Side-chain swaps in a minibinder against a bacterial ParB/Sulfiredoxin domain-containing protein

The surface that the binder covers combines a helix near the target's C-terminus, a stretch of strand and loop, and the flexible-looking N-terminal end. It offers aromatic rings, exposed backbone and several charged side chains. The target is a bacterial ParB/Sulfiredoxin domain-containing protein, possibly a single domain of it, and the binder has 68 residues. All structures and outcomes here are computed predictions, with nothing measured in an assay.

Target: MGQETIPHQSRMDAARKLVVDSAFVPCPAEDGDEIYPNGIFHFNITKMLEHINQNPGQYLLEEIPLENLSLFSSSLNEDYVSIADITQPLILAEISPGRYVVIDGHHRLERASRMRVKAVPAYRLHVHQHIPFLTEKRAYLAYVEYWNSKLD

Starting binder: GKTYFKKEFEELVKLLKERKYSNPEKIKELYRQVGPIEYDEENKSYYLSFGNIVVELTEEDAKFLMRR

Computed backbone of the complex, before any changes:
């Protein structure tokens, strides 16, 4: 698990409040899909990456300095770290207003850190870009409440 | 709204404070019903929150909850 150590500019005023969309449909989870769980917030990484790749002009790709990222999970698989392709972009998701968390690429980030590279490529997904990939209706409802609680 | 996850949060915090891992599957199931573990970079600590309630986690508890 990793996160940005400096709030991103998307951290704005009360206009960032979320409203429940009664038409929300959970992202399906198919056999073999990679699901990223963060408490009740389960994101379909496989579908998210497919969508990013099919819509490259819609997602912010940037080089993020490693000094702006923290890696605080010690549950990494050493074999996966040793072979991770650090040229493949990470995915950062805006989990709370202005706060981005690494939801894909933890092994790539760890390897990049060991190699002392200065920056890594990443896709930055704002809240409205990652919400469609929540796999459960209950999670979506809880997320709206969670997000709004962080605005206060 | 907030009440539908409050009971799960309170129960999870209770079990962690009692440091009773006698039913680790129950603890994991409760975690799947609550908000994310967050990290305070300034204080180098993990925490859970529900509204204005903040509960600091030990590194041991945080690693257990985050492990798949």
């Amino acid at each position: 698990m990793g996160q940005e150590t400096i709030p991103h500019q998307s951290r704005m005023d009360a206009a960032r409040k979320l409203v429940v969309d009664s038409a929300f449909v959970p992202c399906p989870a198919e056999d073999g899909d990679e699901i990223y769980p963060n408490g009740i917030f389960h994101f379909n990484i496989t579908k998210m990456l497919e969508h990013i790749n099919q819509n490259p002009g819609q997602y912010l790709l940037e080089e993020i300095p490693l000094e702006n990222l923290s890696l605080f999970s010690s549950s990494l698989n050493e074999d996966y770290v040793s072979i991770a392709d650090i040229t493949q972009p990470l995915i950062l998701a805006e989990i709370s207003p202005g706060r981005y968390v690494v939801i894909d690429g933890h092994h790539r980030l760890e390897r990049a850190s060991r190699m002392r590279v200065k920056a890594v490529p990443a896709y930055r997904l704002h809240v409205h870009q990652h919400i469609p990939f929540l796999t459960e209706k209950r999670a979506y409802l809880a997320y709206v409440e969670y997000w709004n609680s962080k605005l206060d | 709204g907030k009440t539908y996850f409050k009971k799960e949060f309170e129960e999870l915090v209770k079990l962690l404070k009692e440091r009773k891992y006698s039913n680790p599957e129950k603890i994991k199931e409760l975690y799947r019903q609550v908000g994310p573990i967050e990290y305070d970079e300034e204080n180098k600590s993990y925490y859970l929150s529900f509204g204005n309630i903040v509960v600091e986690l030990t590194e041991e508890d945080a690693k257990f909850l985050m492990r798949r």

Swaps always refer to binder residues. Each mutant is made from the best design so far and compared with it.

Mutant 1. F5M/Y31W is predicted to stabilize the complex. In the binder's N-terminal loop, M5 keeps the contact with target A142 but gives up I40. In helix 2, W31 trades the tyrosine's hydrogen bond to the target G39 backbone for packing across N38 and G39, where a broad ring may suit the exposed glycine. Binder I37 also gains a backbone hydrogen bond to target N38. Both swaps are carried forward, with their separate effects unknown.

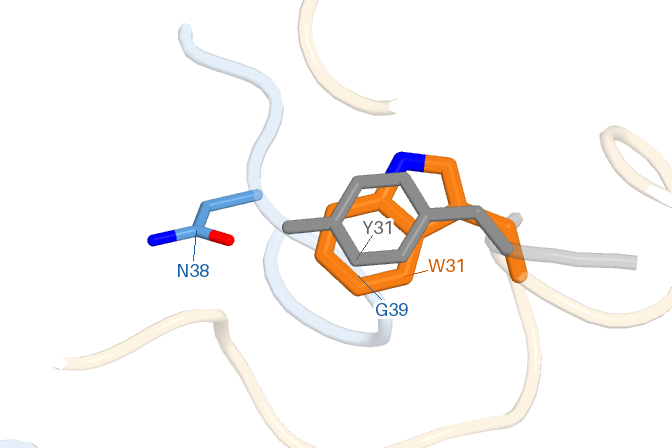
Y31W beside target N38 and G39, with the old side chain in gray, the new one in orange and target residues in blue. Here and below, any dashes link polar atoms that lie close in one sampled model; the text goes by what most predictions agree on, which may be fewer bonds.

Mutant 2. K2E/E38R comes out far behind in the prediction. Binder K2, in the N-terminal loop, only grazed target E145, while E38 in strand 1 hydrogen-bonded to target Y146. The mutant has no reliable placement, so any explanation is tentative, but both charge reversals could bring like charges together.

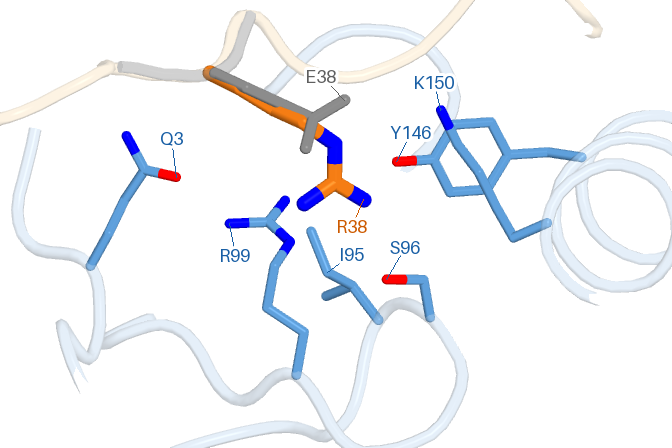
E38R, laid onto the earlier design's pose, near target R99, Y146 and K150.

Mutant 3. Y4F/E38A is predicted to destabilize the complex severely. Binder loop residue Y4 had packed against target A142 and hydrogen-bonded to the R138 backbone. The swaps remove both its hydroxyl and the carboxylate that reached target Y146, and alanine may leave a gap. The model cannot place this mutant with confidence.

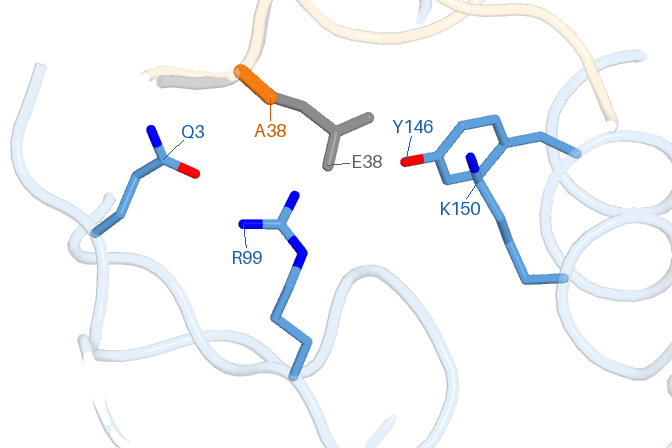
E38A, laid onto the earlier design's pose, near target R99, Y146 and K150.

Mutant 4. G35I/I37V falls far behind in the prediction, without a dependable pose. In the binder loop before strand 1, G35 lay lightly against target G39 and Y146, and I37 bonded through its backbone to N38. Valine can make the same backbone bond, so a branched side chain crowding the glycine's position is the likelier problem.

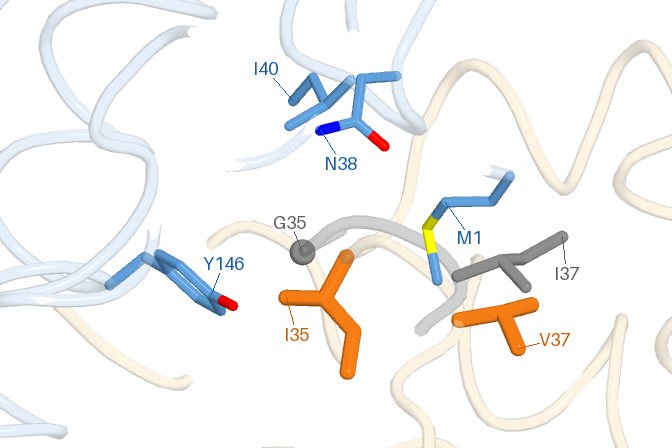
G35I and I37V with target M1, N38, I40 and Y146.

Mutant 5. E38Q/E41D is predicted to be strongly destabilizing, and its placement is uncertain. Glutamine removes the charge from the binder's contact with target Y146. Aspartate shortens loop residue E41, which touched target T5 and hydrogen-bonded to S70, and may not reach as far. Either change could be responsible.

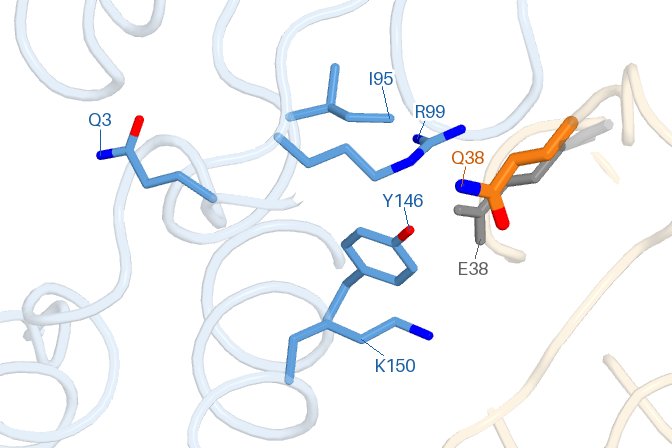
E38Q near target Q3, I95, R99, Y146 and K150.

Mutant 6. Y4I/M66K comes out behind in the prediction. Binder I4 holds neither of the tyrosine's contacts with target R138 and A142. In helix 3, residue 66 moves from target M1 to F72 and S74. Binder E29 gains a salt bridge to target R138, and binder G51 a backbone hydrogen bond to S149, but these apparently do not compensate.

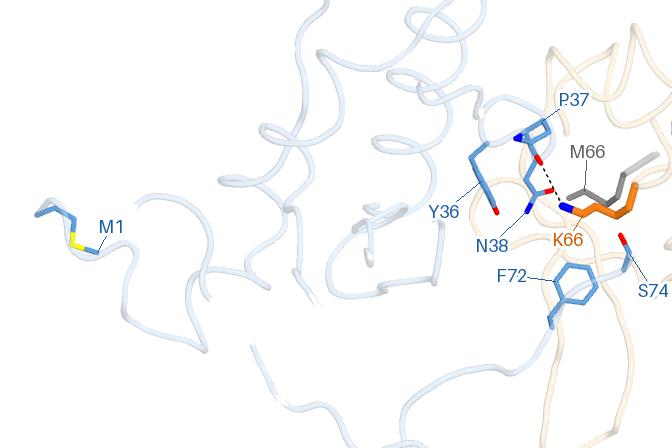
M66K with target M1, F72 and S74.

Mutant 7. Y4H/M5Y is predicted to destabilize the complex. Binder H4 has no lasting contact with the target, while Y5 rests on target A142 as methionine did. Losing the Y4 contacts is one possible cause, and fitting a rigid ring next door is another.

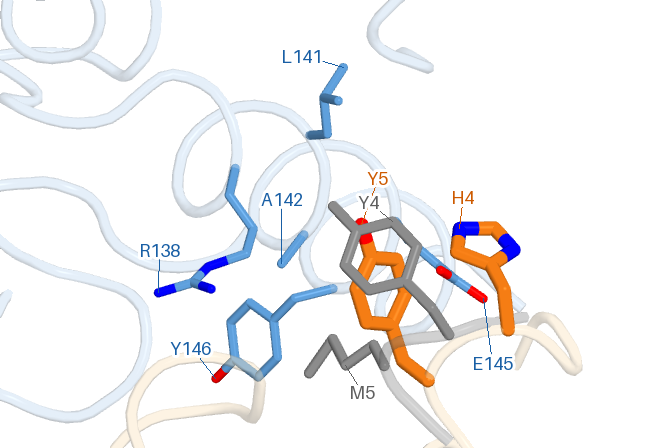
Y4H and M5Y beside target R138, L141 and A142.

Mutant 8. Y4F/M66Q comes out about level in the prediction and is not kept. Binder F4 loses steady contact, Q66 moves from target M1 to S74, and binder R32 stops packing against target H42. The Y4 hydrogen bond therefore looks dispensable, which points to E38A as the larger problem in mutant 3.

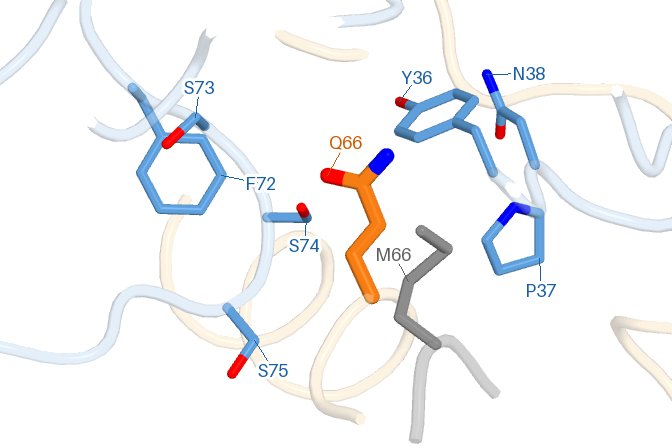
M66Q near target F72, S73 and S74.

Mutant 9. With P36L/E41L, the predicted complex is destabilized. Binder loop residue P36 sat against target N38, F41 and Y146, and leucine keeps only the two rings. The backbone hydrogen bond with target I40 passes from binder V34 to G35, suggesting that proline sets the loop's shape. Binder L41 has no side-chain group to hydrogen-bond with target S70 and only brushes it.

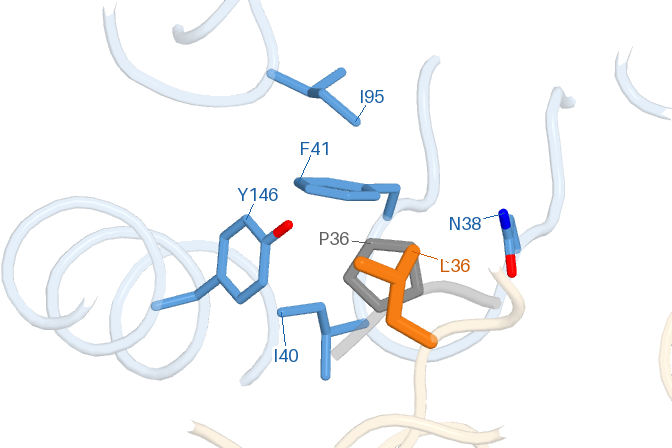
P36L among target N38, I40, F41 and Y146.

Mutant 10. The prediction puts M5K/R32W behind. Binder K5 no longer holds on to target A142, a small nonpolar surface with little to offer a charge. In helix 2, W32 still lies against target H42 but lacks the arginine's hydrogen bond to it. Either loss could matter.

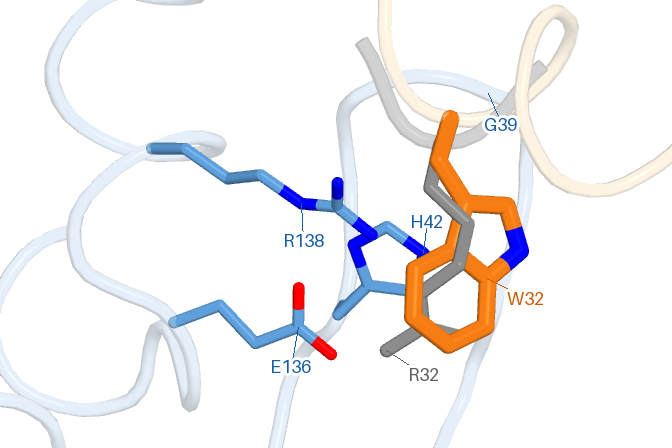
R32W near target H42, E136 and R138.

Mutant 11. N52K/V54E comes out ahead in the prediction. Neither binder position had a steady contact before. Now loop residue K52 lies against target S149 and D152, E54 in strand 3 forms a salt bridge with target K150, and binder G51 adds a backbone hydrogen bond to K150. Complementary charges seem to extend the interface over the target's C-terminus, and both swaps are carried forward.

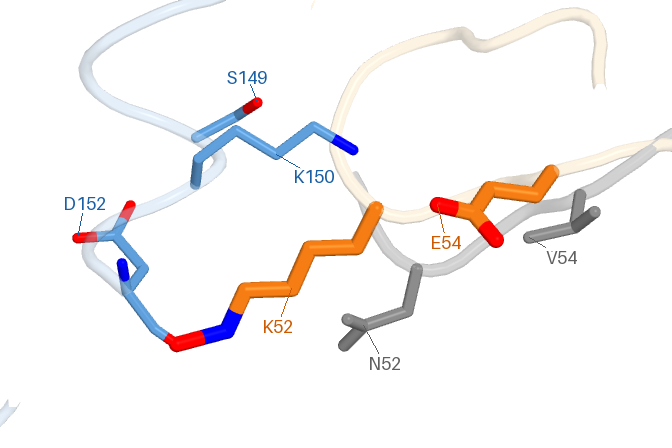
N52K and V54E with target S149, K150 and D152.

Mutant 12. P36E/R68Q is predicted to destabilize the complex, although binder E36 hydrogen-bonds to target N38, packs against F41 and I95, and pairs with R99. The binder's terminal Q68 loses the arginine's contacts with target I35 and P37. The pose shifts, the bond with target I40 again passes to G35, and the binder's E38 and E54 lose their links to target Y146 and K150. The new polar contacts may not repay this rearrangement.

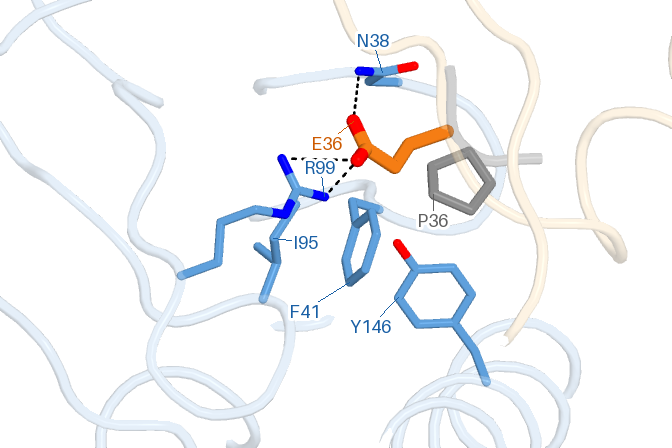
P36E among target N38, F41, I95, R99 and Y146.

Mutant 13. Y4F/E41Y trails by a wide margin in the prediction. Binder F4 now packs against target A142 and Y146, where tyrosine had only grazed R138. Binder Y41 lies on target L69 and S70 and bonds to the S70 backbone, while M66 leaves target N38. The contacts do not explain so large a drop, though the earlier tolerance of Y4F casts suspicion on E41Y.

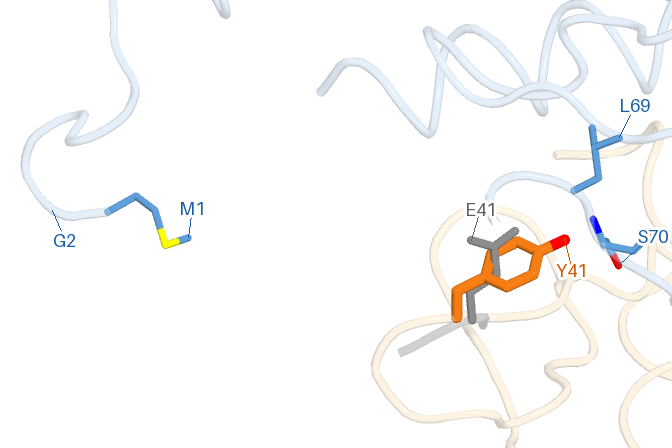
E41Y beside target L69 and S70.

Mutant 14. P36L/K52N is predicted to destabilize the complex greatly. Binder L36 retains target F41 and Y146, but the bond with I40 once more moves to G35. Binder N52 loses target D152 and hardly reaches S149. The bond from binder G51 to target K150 also goes, as does the packing of M66 on target F72, so several parts of the interface seem to suffer together.

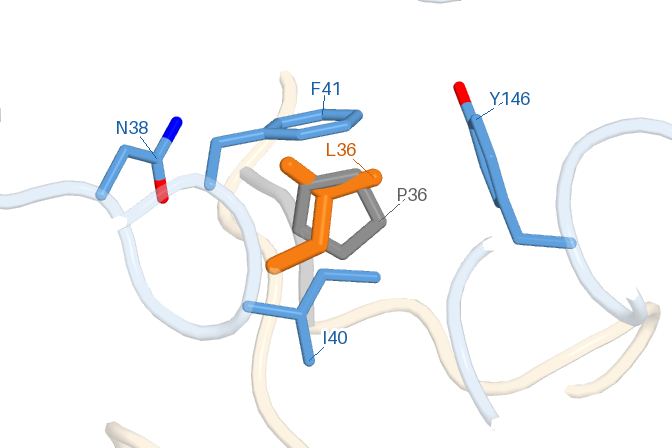
P36L with target N38, I40, F41 and Y146.

Mutant 15. M5L/K52S ends up behind in the prediction. Binder M5, by now resting on target I40, becomes a leucine that just skims R138. Serine at 52 is short and uncharged, and holds neither target S149 nor D152. The pose shifts, costing binder Q33, I37 and E38 their contacts with target R138, F72 and R99, respectively.

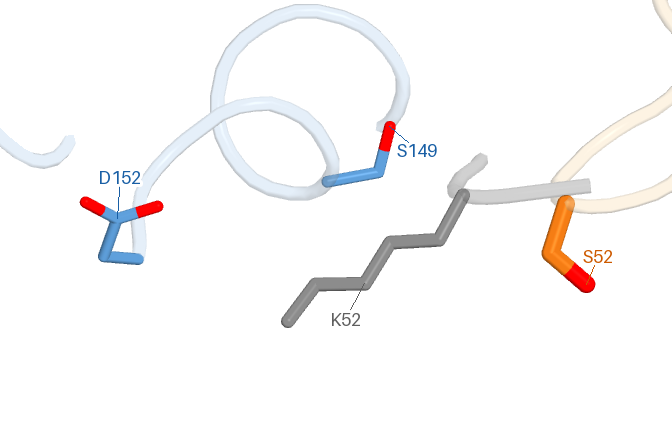
K52S near target S149 and D152.

Mutant 16. E38M/Y46L is predicted to stabilize the complex. Binder residue 38 gives up a salt bridge to target R99 and a hydrogen bond to Y146, and instead packs against I95 and V101. In strand 2, L46 keeps the tyrosine's contact with target F72. The pose shifts, and binder Y39 gains a backbone hydrogen bond to target Q3. A long nonpolar side chain may exploit a patch that arginine, alanine and glutamine would suit less well, although those were tried on an earlier design and neither swap here is tested alone. Both are carried forward.

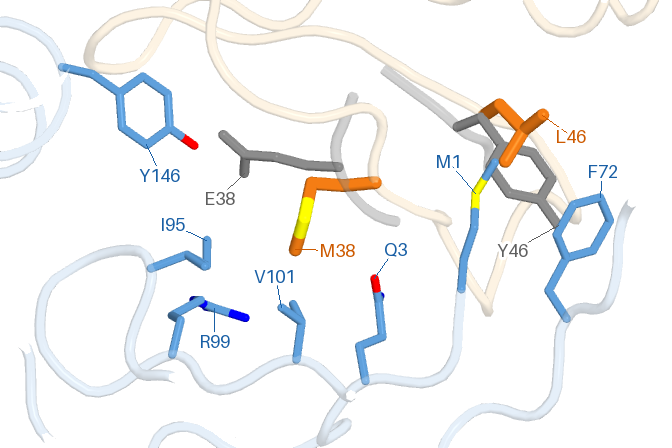
E38M and Y46L with target F72, I95, R99, V101 and Y146.

Mutant 17. P36I/M66V lands far behind in the prediction. Binder I36 packs against target I40, F41 and Y146 but leaves N38, while residue 66 exchanges faint contacts for another with target S74. The pose shifts, and binder R32 and Q33 stop packing against target H42 and R138. The bond with I40 moves to G35 again, consistent with a loop that relies on proline.

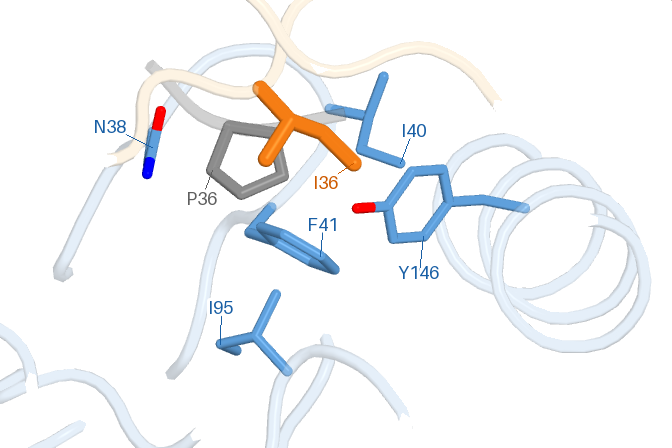
P36I among target N38, I40, F41 and Y146.

Mutant 18. E41M/L46I is predicted to be destabilizing. Binder M41 replaces the hydrogen bond to target S70 with packing along N68, L69 and S70, and I46 still touches F72. As the pose shifts, binder E54 pairs with target K150, but Q33, P36 and I37 lose contacts with target R138, N38 and M1. A polar stretch of the target may be poorly served by methionine.

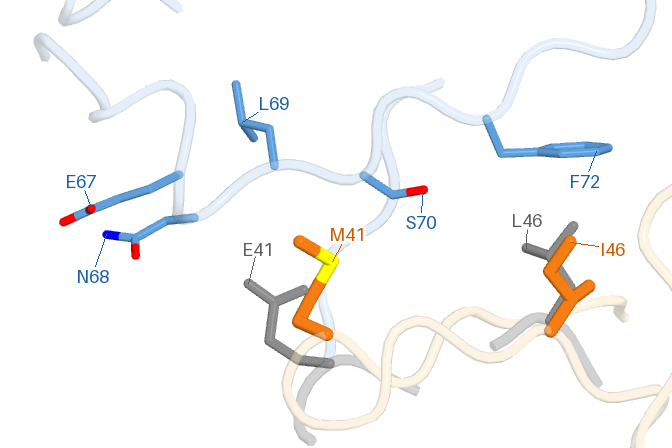
E41M and L46I near target N68, L69, S70 and F72, with the old binder laid onto the new pose.

Mutant 19. Y39L/K52A comes out well behind, a large predicted loss. In strand 1, binder Y39 packed against target F72 and bonded through its backbone to Q3, whereas leucine makes only glancing contacts. Alanine at 52 removes the salt bridge to target D152, and nearby binder F50 leaves S149. A new hydrogen bond from binder Y47 to target R99 apparently cannot offset these losses.

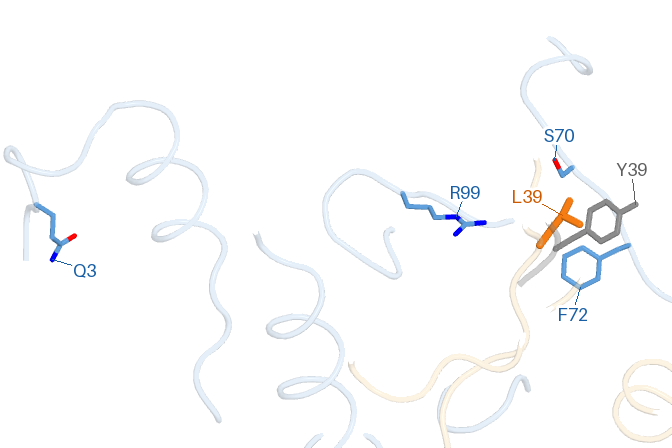
Y39L near target Q3, S70, F72 and R99.

The best design overall is mutant 16, which carries F5M/Y31W/E38M/Y46L/N52K/V54E. It comes out far ahead of the start in the prediction, with a confidently modelled interface.

Final binder: GKTYMKKEFEELVKLLKERKYSNPEKIKELWRQVGPIMYDEENKSLYLSFGKIEVELTEEDAKFLMRR

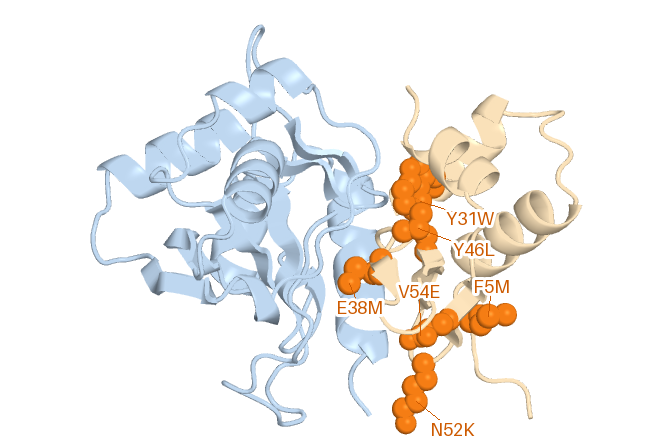
The final complex, with the target in pale blue, the binder in pale orange and side chains that differ from the start as orange spheres.

The predictions favor a binder whose central loop keeps its shape, with V34 bonded backbone to backbone with target I40, a small residue at 35, and P36 against target N38, F41 and Y146. Around this they favor nonpolar cover: W31 over target N38 and G39, M38 on I95 and V101, Y39 and L46 on F72, and F50 along E145, Y146 and S149. At the edges they favor matched polar groups, with binder R32 at target H42 and E136, E41 at S70, S49 and the G51 backbone at K150, and K52 at D152. Binder positions 4, 5, 54 and 66 hold no steady contact in the final model.

Because the swaps come in pairs, the cautions rest on recurring patterns. The predictions argue against replacing binder P36, changing E41, shortening K52, or putting arginine, alanine or glutamine at 38. New contacts alone are a poor guide, since several mutants gain them and still fall behind in the prediction.